Fitting a Small Helical Protein to a Leucine-Rich Groove

A flat, greasy surface bordered by polar groups poses a familiar problem in molecular recognition. A binder has to bury enough nonpolar side chain to gain from leaving water, yet every side chain must also fit the space it is offered, and any polar group at the edge needs a partner or access to solvent. The target here, a DNA-binding transcriptional regulator of the ArsR family from Bacteria, presents such a surface. The binder is a minibinder of 63 residues. The structures described are models, and each reported effect on binding rests on a computed interface score, not on an experiment.

Target sequence: MENKSASKALSALGQETRLRVFRLLVQAGRGGKLAGDIAQELALPGATLSFHLKELGTAGLINAEQRGRTICYRADFQAMNALLAYLTENCCAGDDGCAGDMRC

Starting binder sequence: MSRRERLKELMKPLKDLLKAFDDDYSEIIDELQKVLNDDDVDDETMIRIFRKAIRALRKFFSS

The site on the target is mostly helical. Leu10, Leu13, Leu19, Phe22, Met80, Leu84 and Leu87 supply nonpolar surface, while Asn3, Glu16, Arg23 and Asn90 add polar or charged groups, and a cysteine-containing stretch lies near the chain's end. The binder answers with two helices. Its helix 1 runs from Arg6 and Glu9, near target Asn3, through Leu10, Pro13 and Leu14 to Leu17, near target Leu13 and Leu19. Its helix 3 sets Phe50, Ile54, Leu57, Phe60 and Phe61 against the target's Leu87, Leu84, Phe22 and their neighbors. This starting design is the baseline for the mutations that follow.

The first candidate carries L10F, in the middle of binder helix 1. Leu10 of the baseline packs against target Asn3, Ala6 and Ser7. The mutation is predicted to diminish binding by a large margin, and the baseline stands. The model yields no reliable placement for this candidate, so no new contacts can be described. The larger, flat aromatic ring may simply be too big for the space that leucine fills.

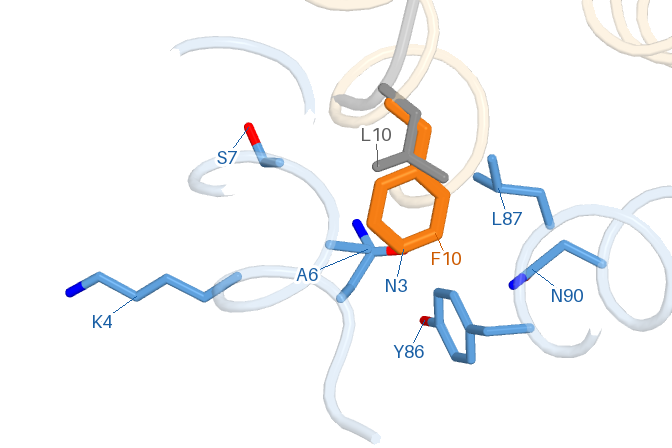
L10F laid onto the baseline's pose, with the old side chain in gray, the new one in orange and target residues Asn3, Lys4, Ala6, Ser7, Tyr86, Leu87 and Asn90 in blue. These views use one predicted model apiece and draw its polar contacts as dashes; only those that persist from model to model count as bonds in the text.

One turn further along the same helix, the mutation P13Y replaces a proline that touches target Ser7, Leu10 and Ser11. The result is a large predicted loss, and Pro13 is kept. Again the model cannot place the candidate with confidence. Tyrosine is much bulkier than proline and carries a hydroxyl, so crowding is a plausible cause.

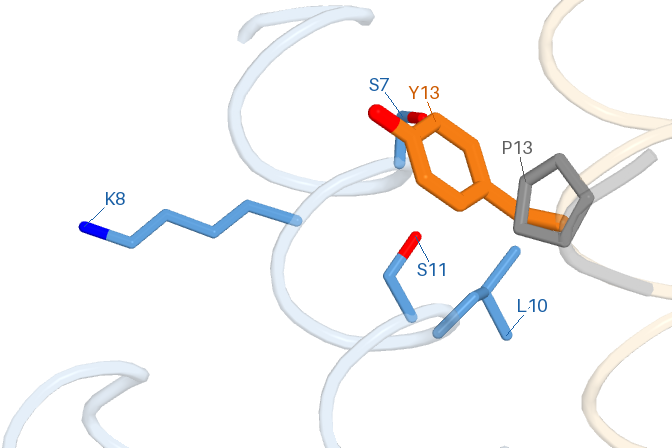
P13Y laid onto the baseline's pose, near target residues Ser7, Lys8, Leu10 and Ser11.

L10I returns to binder position 10, where leucine lies on target Asn3, Ala6 and Ser7. Isoleucine has the same size and greasiness but a different branching. This candidate is expected to be a weaker binder, by a plain margin, and is not adopted. Ile10 keeps all three contacts and adds target Leu10 and Leu87, so the contacts do not explain the loss; the changed shape of the side chain may matter.

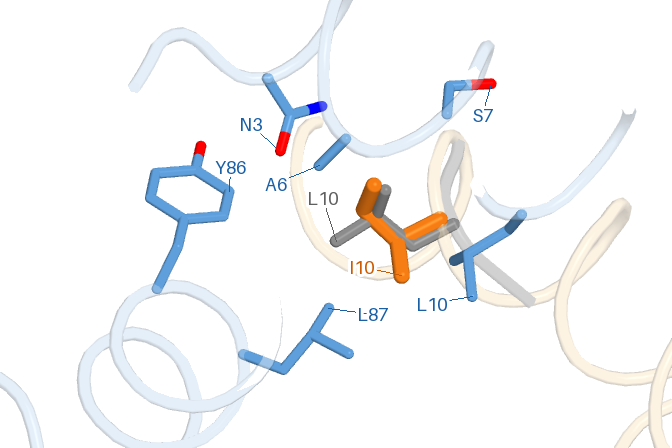
L10I beside target residues Asn3, Ala6, Ser7, Leu10, Tyr86 and Leu87.

With L10N the same leucine, and its packing on Asn3, Ala6 and Ser7 of the target, gives way to a polar amide. By the model, the candidate is far less likely to bind, and the baseline remains as it was. No dependable pose emerges. A likely reason is that asparagine gives up the nonpolar surface that leucine offers to a largely greasy neighborhood.

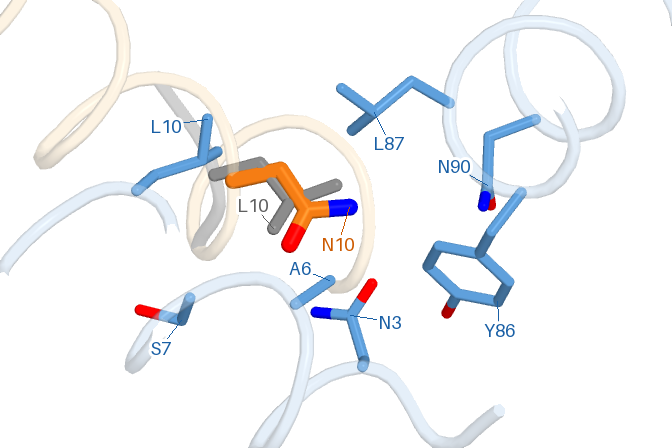
L10N laid onto the baseline's pose, with target residues Asn3, Ala6, Ser7, Leu10, Tyr86, Leu87 and Asn90.

R6P acts near the start of binder helix 1. Arg6 packs on target Asn3, forms a hydrogen bond to it through its own backbone, and forms another to Asn90. The mutation is computed to be unfavorable, to a plain degree, so arginine stays. Pro6 retains the backbone hydrogen bond to Asn3 but loses both the packing and the link to Asn90. The missing long, polar side chain probably accounts for at least part of the loss.

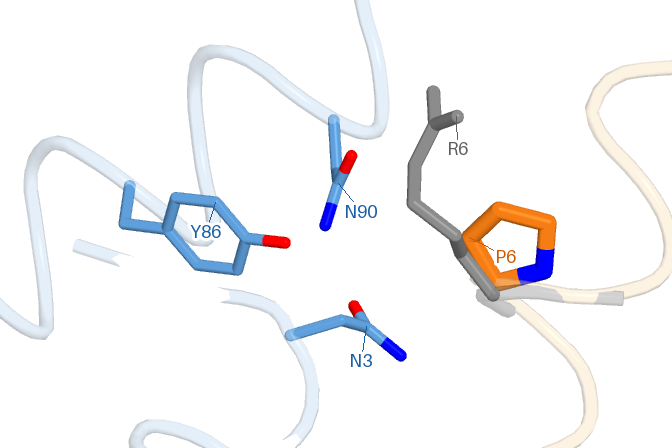
R6P beside target residues Asn3, Tyr86 and Asn90.

The mutation P13E puts a negative charge where proline meets target Ser7, Leu10 and Ser11. A large loss is predicted, and the candidate is set aside. Its pose is too uncertain to read contacts from. Glutamate's charge would be costly to bury beside Leu10, which offers it no polar partner.

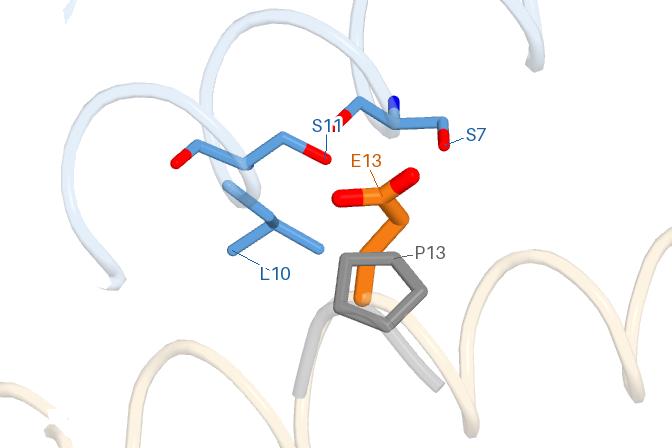
P13E laid onto the baseline's pose, near target residues Ser7, Leu10 and Ser11.

Near the end of binder helix 3, F60L replaces an aromatic ring that packs on target Leu19 and Arg23. The candidate is predicted to bind less well, plainly so, and Phe60 is retained. Leu60 only grazes Arg23 and no longer reaches Leu19. Elsewhere, binder Phe21 now packs on Arg23 and Arg58 on Leu84, while Leu17 lets go of Gly14. The smaller side chain apparently covers too little of the target here, and the new contacts do not make up for it.

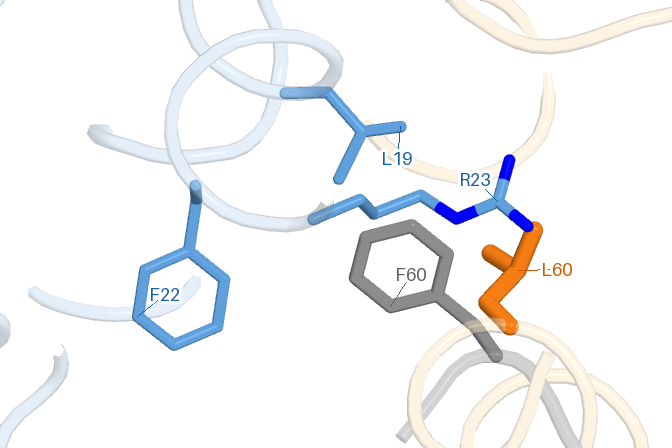
F60L beside target residues Leu19, Phe22 and Arg23.

P13S exchanges proline, with its contacts to Ser7, Leu10 and Ser11 of the target, for a small polar residue. The model computes this to be strongly unfavorable, and proline is kept. It offers no trustworthy pose. Serine gives up most of proline's nonpolar surface, which may be part of the cause.

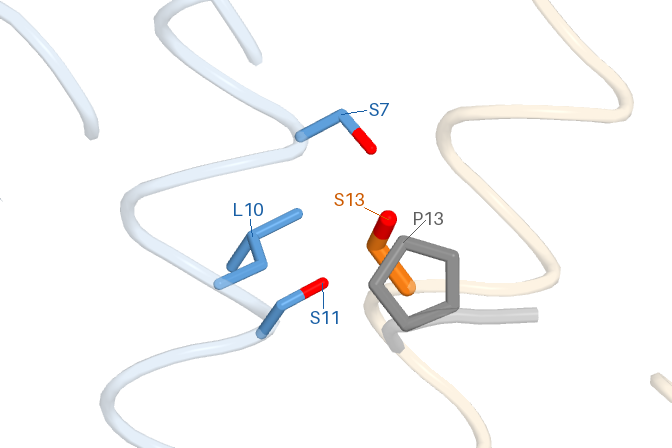
P13S laid onto the baseline's pose, near target residues Ser7, Leu10 and Ser11.

F61L concerns the neighbor of Phe60 on helix 3. Phe61 packs on target Phe22, Met80 and Leu84, an entirely nonpolar trio. Here the mutation is predicted to boost binding, by a plain margin, and Leu61 is carried forward into the new baseline. Leucine touches the same three residues, so the contacts do not account for the gain. One possibility is that a smaller, more flexible nonpolar side chain fits among them with less strain.

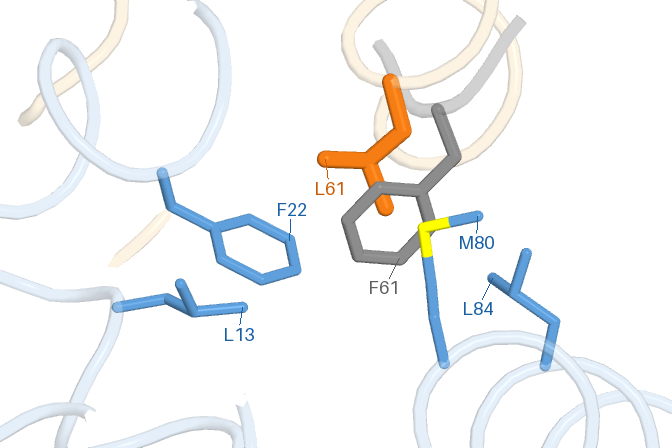
F61L beside target residues Leu13, Phe22, Met80 and Leu84.

In the updated baseline, Leu17 of helix 1 packs on target Leu10, Leu13 and Leu19. L17V shortens it while keeping it nonpolar. This candidate is expected to be a stronger binder, again by a plain margin, and Val17 joins Leu61 in the baseline. Val17 keeps Leu10 and Leu13 but gives up Leu19, while the binder's own Leu10 gains contact with target Leu87. The shorter side chain may let the helix settle slightly better, though this is only an inference.

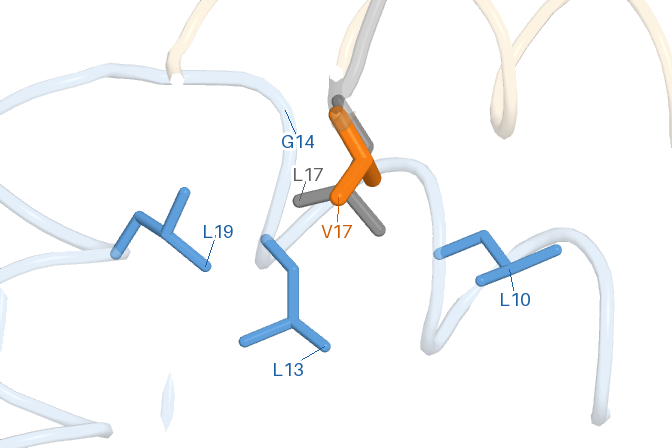
L17V beside target residues Leu10, Leu13, Gly14 and Leu19.

P13L tests a purely nonpolar replacement on this baseline, in which Pro13 touches target Leu10 and Ser11. It is far less likely to bind, by the model, and Pro13 remains. The candidate's pose cannot be trusted, so contacts give no explanation. Since leucine is at least as greasy as proline, nonpolar character alone seems not to satisfy this position; proline's compact, rigid ring may be what suits it.

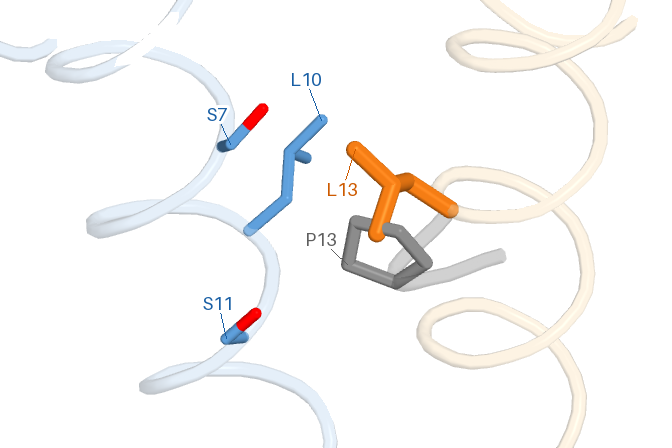
P13L beside target residues Ser7, Leu10 and Ser11.

R51M lies on binder helix 3, facing the cysteine-containing end of the target. Arg51 makes only marginal contact with Cys92, Asp95 and Cys98. The mutation is predicted to leave binding essentially unchanged, and it is not carried forward. Met51 packs instead on Cys91 and Met102. The extra nonpolar contact may be offset by the loss of a positive charge near Asp95.

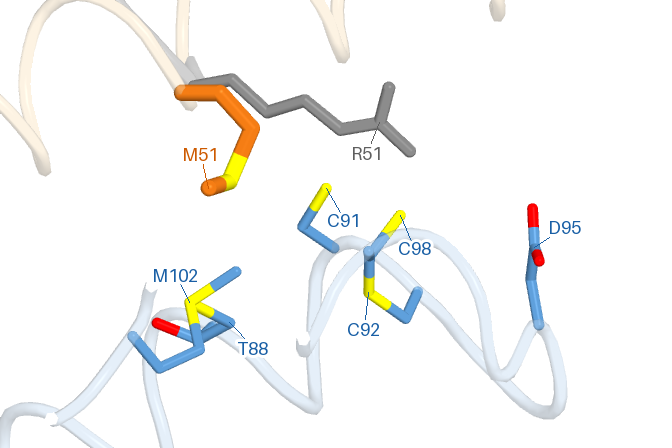
R51M beside target residues Thr88, Cys91, Cys92, Asp95, Cys98 and Met102.

L10Y brings an aromatic ring with a hydroxyl to binder position 10, where leucine now packs on target Asn3, Ala6, Ser7, Leu10 and Leu87. The outcome is a large predicted loss, and leucine holds its place. Tyr10 gains hydrogen bonds to Asn3 and Tyr86 and packing on Asn90, but loses Ser7. Around it, binder Arg6 loses its backbone hydrogen bond to Asn3 and its packing there, and binder Leu14 comes off target Leu10. The bulky ring seems to displace its neighbors, at a cost its new hydrogen bonds do not repay.

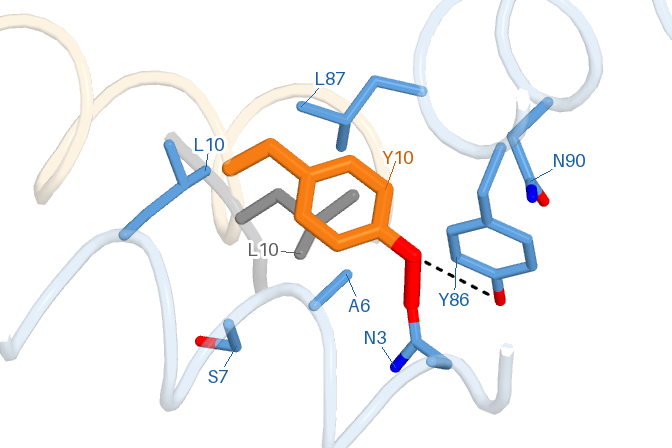
L10Y beside target residues Asn3, Ala6, Ser7, Leu10, Tyr86, Leu87 and Asn90.

R6Y replaces the arginine that, in this baseline, packs on target Asn3 and holds it with a backbone hydrogen bond. The candidate is predicted to be a much weaker binder, and Arg6 stays. Tyr6 preserves both local contacts. Farther off, binder Leu10 loses target Leu10, and binder Phe60 loses a backbone hydrogen bond to Arg23. These changes do not fully explain so large an effect, though the loss of arginine's positive charge may contribute.

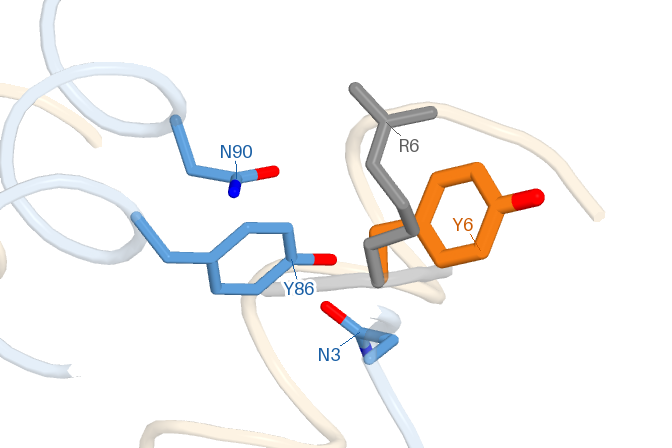
R6Y beside target residues Asn3, Tyr86 and Asn90.

At the far end of helix 1, Ala20 packs on target Gln15, Glu16 and Leu19. A20E lengthens it and adds a negative charge. No meaningful change in binding is predicted, and alanine is kept. Glu20 still touches Gln15 and Glu16 but loses Leu19, and its charge sits near that of Glu16. Binder Asp22 no longer crowds Glu16, however, so one like-charge contact replaces another, which may help explain the flat result even though Phe60 loses its backbone hydrogen bond to Arg23.

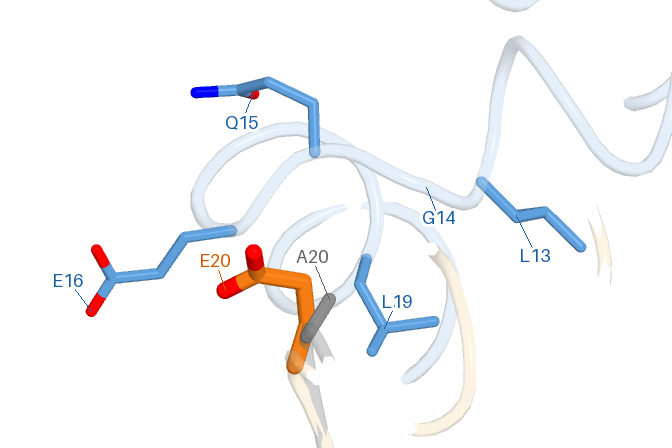
A20E beside target residues Leu13, Gly14, Gln15, Glu16 and Leu19.

L61A trims the leucine that packs on target Phe22, Met80 and Leu84 down to a single methyl group. This is computed to be highly unfavorable, and Leu61 is retained. Ala61 makes only slight contact with Leu84 and none with the other two. The lost nonpolar surface is the likely reason.

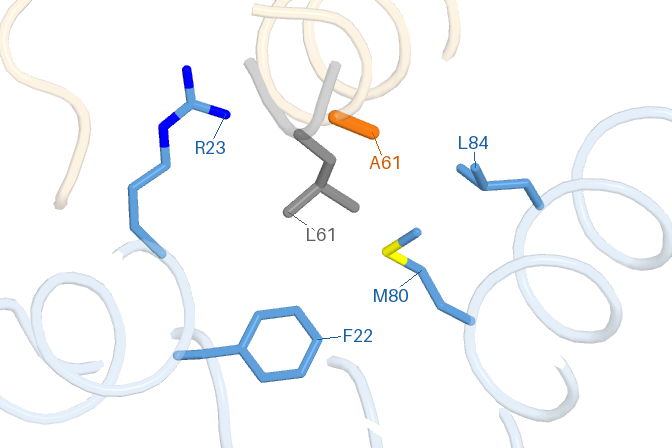
L61A beside target residues Phe22, Arg23, Met80 and Leu84.

R51W places a large aromatic ring at binder position 51, where arginine lies only loosely near target Cys92, Asp95 and Cys98. A plain loss in binding is predicted, and arginine is kept. Trp51 packs on Thr88, Met102 and Cys104, so the added contact brings no predicted benefit. Its bulk may fit poorly in this region.

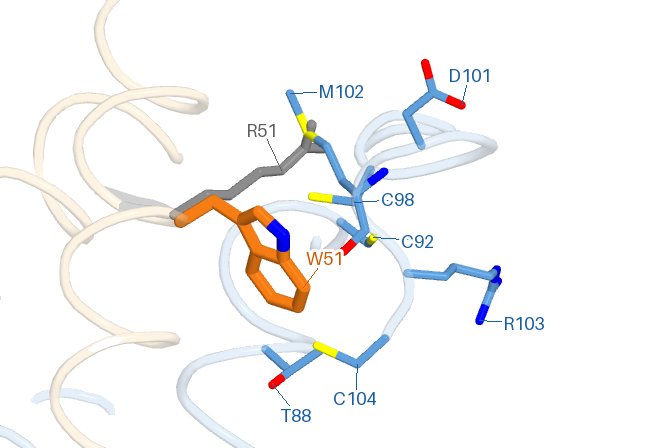
R51W beside target residues Thr88, Cys92, Cys98, Asp101, Met102, Arg103 and Cys104.

The best design overall is therefore the starting binder with F61L and L17V together. It is predicted to bind far better than the start, and its modelled interface is a confident one.

Final binder sequence: MSRRERLKELMKPLKDVLKAFDDDYSEIIDELQKVLNDDDVDDETMIRIFRKAIRALRKFLSS

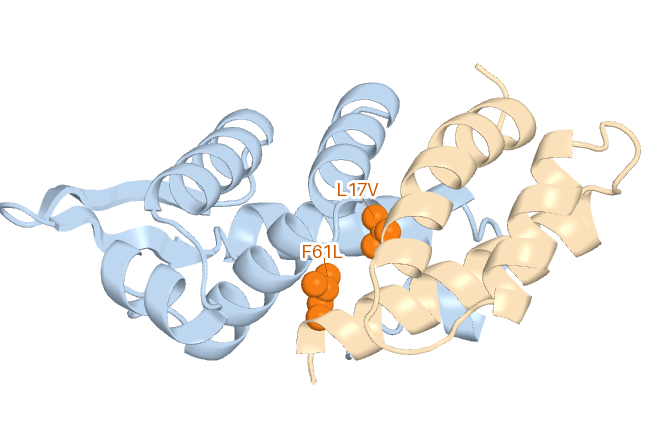
The whole final complex, with the target in pale blue, the binder in pale orange and the side chains that differ from the start, Leu61 and Val17, as orange spheres.

What this target wants, as far as the predictions go, is nonpolar side chains of the right size more than the largest number of contacts. Binder position 10, facing target Asn3, Ala6 and Ser7, favors leucine: isoleucine is predicted to be worse, and phenylalanine, tyrosine and asparagine much worse. Position 13, against target Leu10 and Ser11, favors proline over every replacement tried, whether bulky, charged, small and polar, or simply greasy.

On helix 3, position 61 favors a mid-sized nonpolar side chain against target Phe22, Met80 and Leu84: leucine is predicted to surpass phenylalanine, and alanine is far too small. Its neighbor at position 60 favors the opposite exchange, with phenylalanine preferred to leucine over Leu19 and Arg23. Position 17 favors valine over leucine beside target Leu10 and Leu13, although the reason is less certain.

Near target Asn3, arginine at position 6 is preferred to proline and tyrosine, and keeping the backbone hydrogen bond does not rescue either one. Positions 20 and 51 are more tolerant: glutamate matches alanine at the first and methionine matches arginine at the second, but tryptophan at 51 is disfavored. Binder Glu9, Phe50, Ile54 and Leu57 also touch the target in the final model, but no mutation tests them, so their importance remains open.

The predictions thus advise against aromatic bulk at position 10, any of the tried substitutes for Pro13, and cutting position 61 down to alanine. They also caution that new contacts, even hydrogen bonds, do not guarantee a better binder when they come with a poorer fit.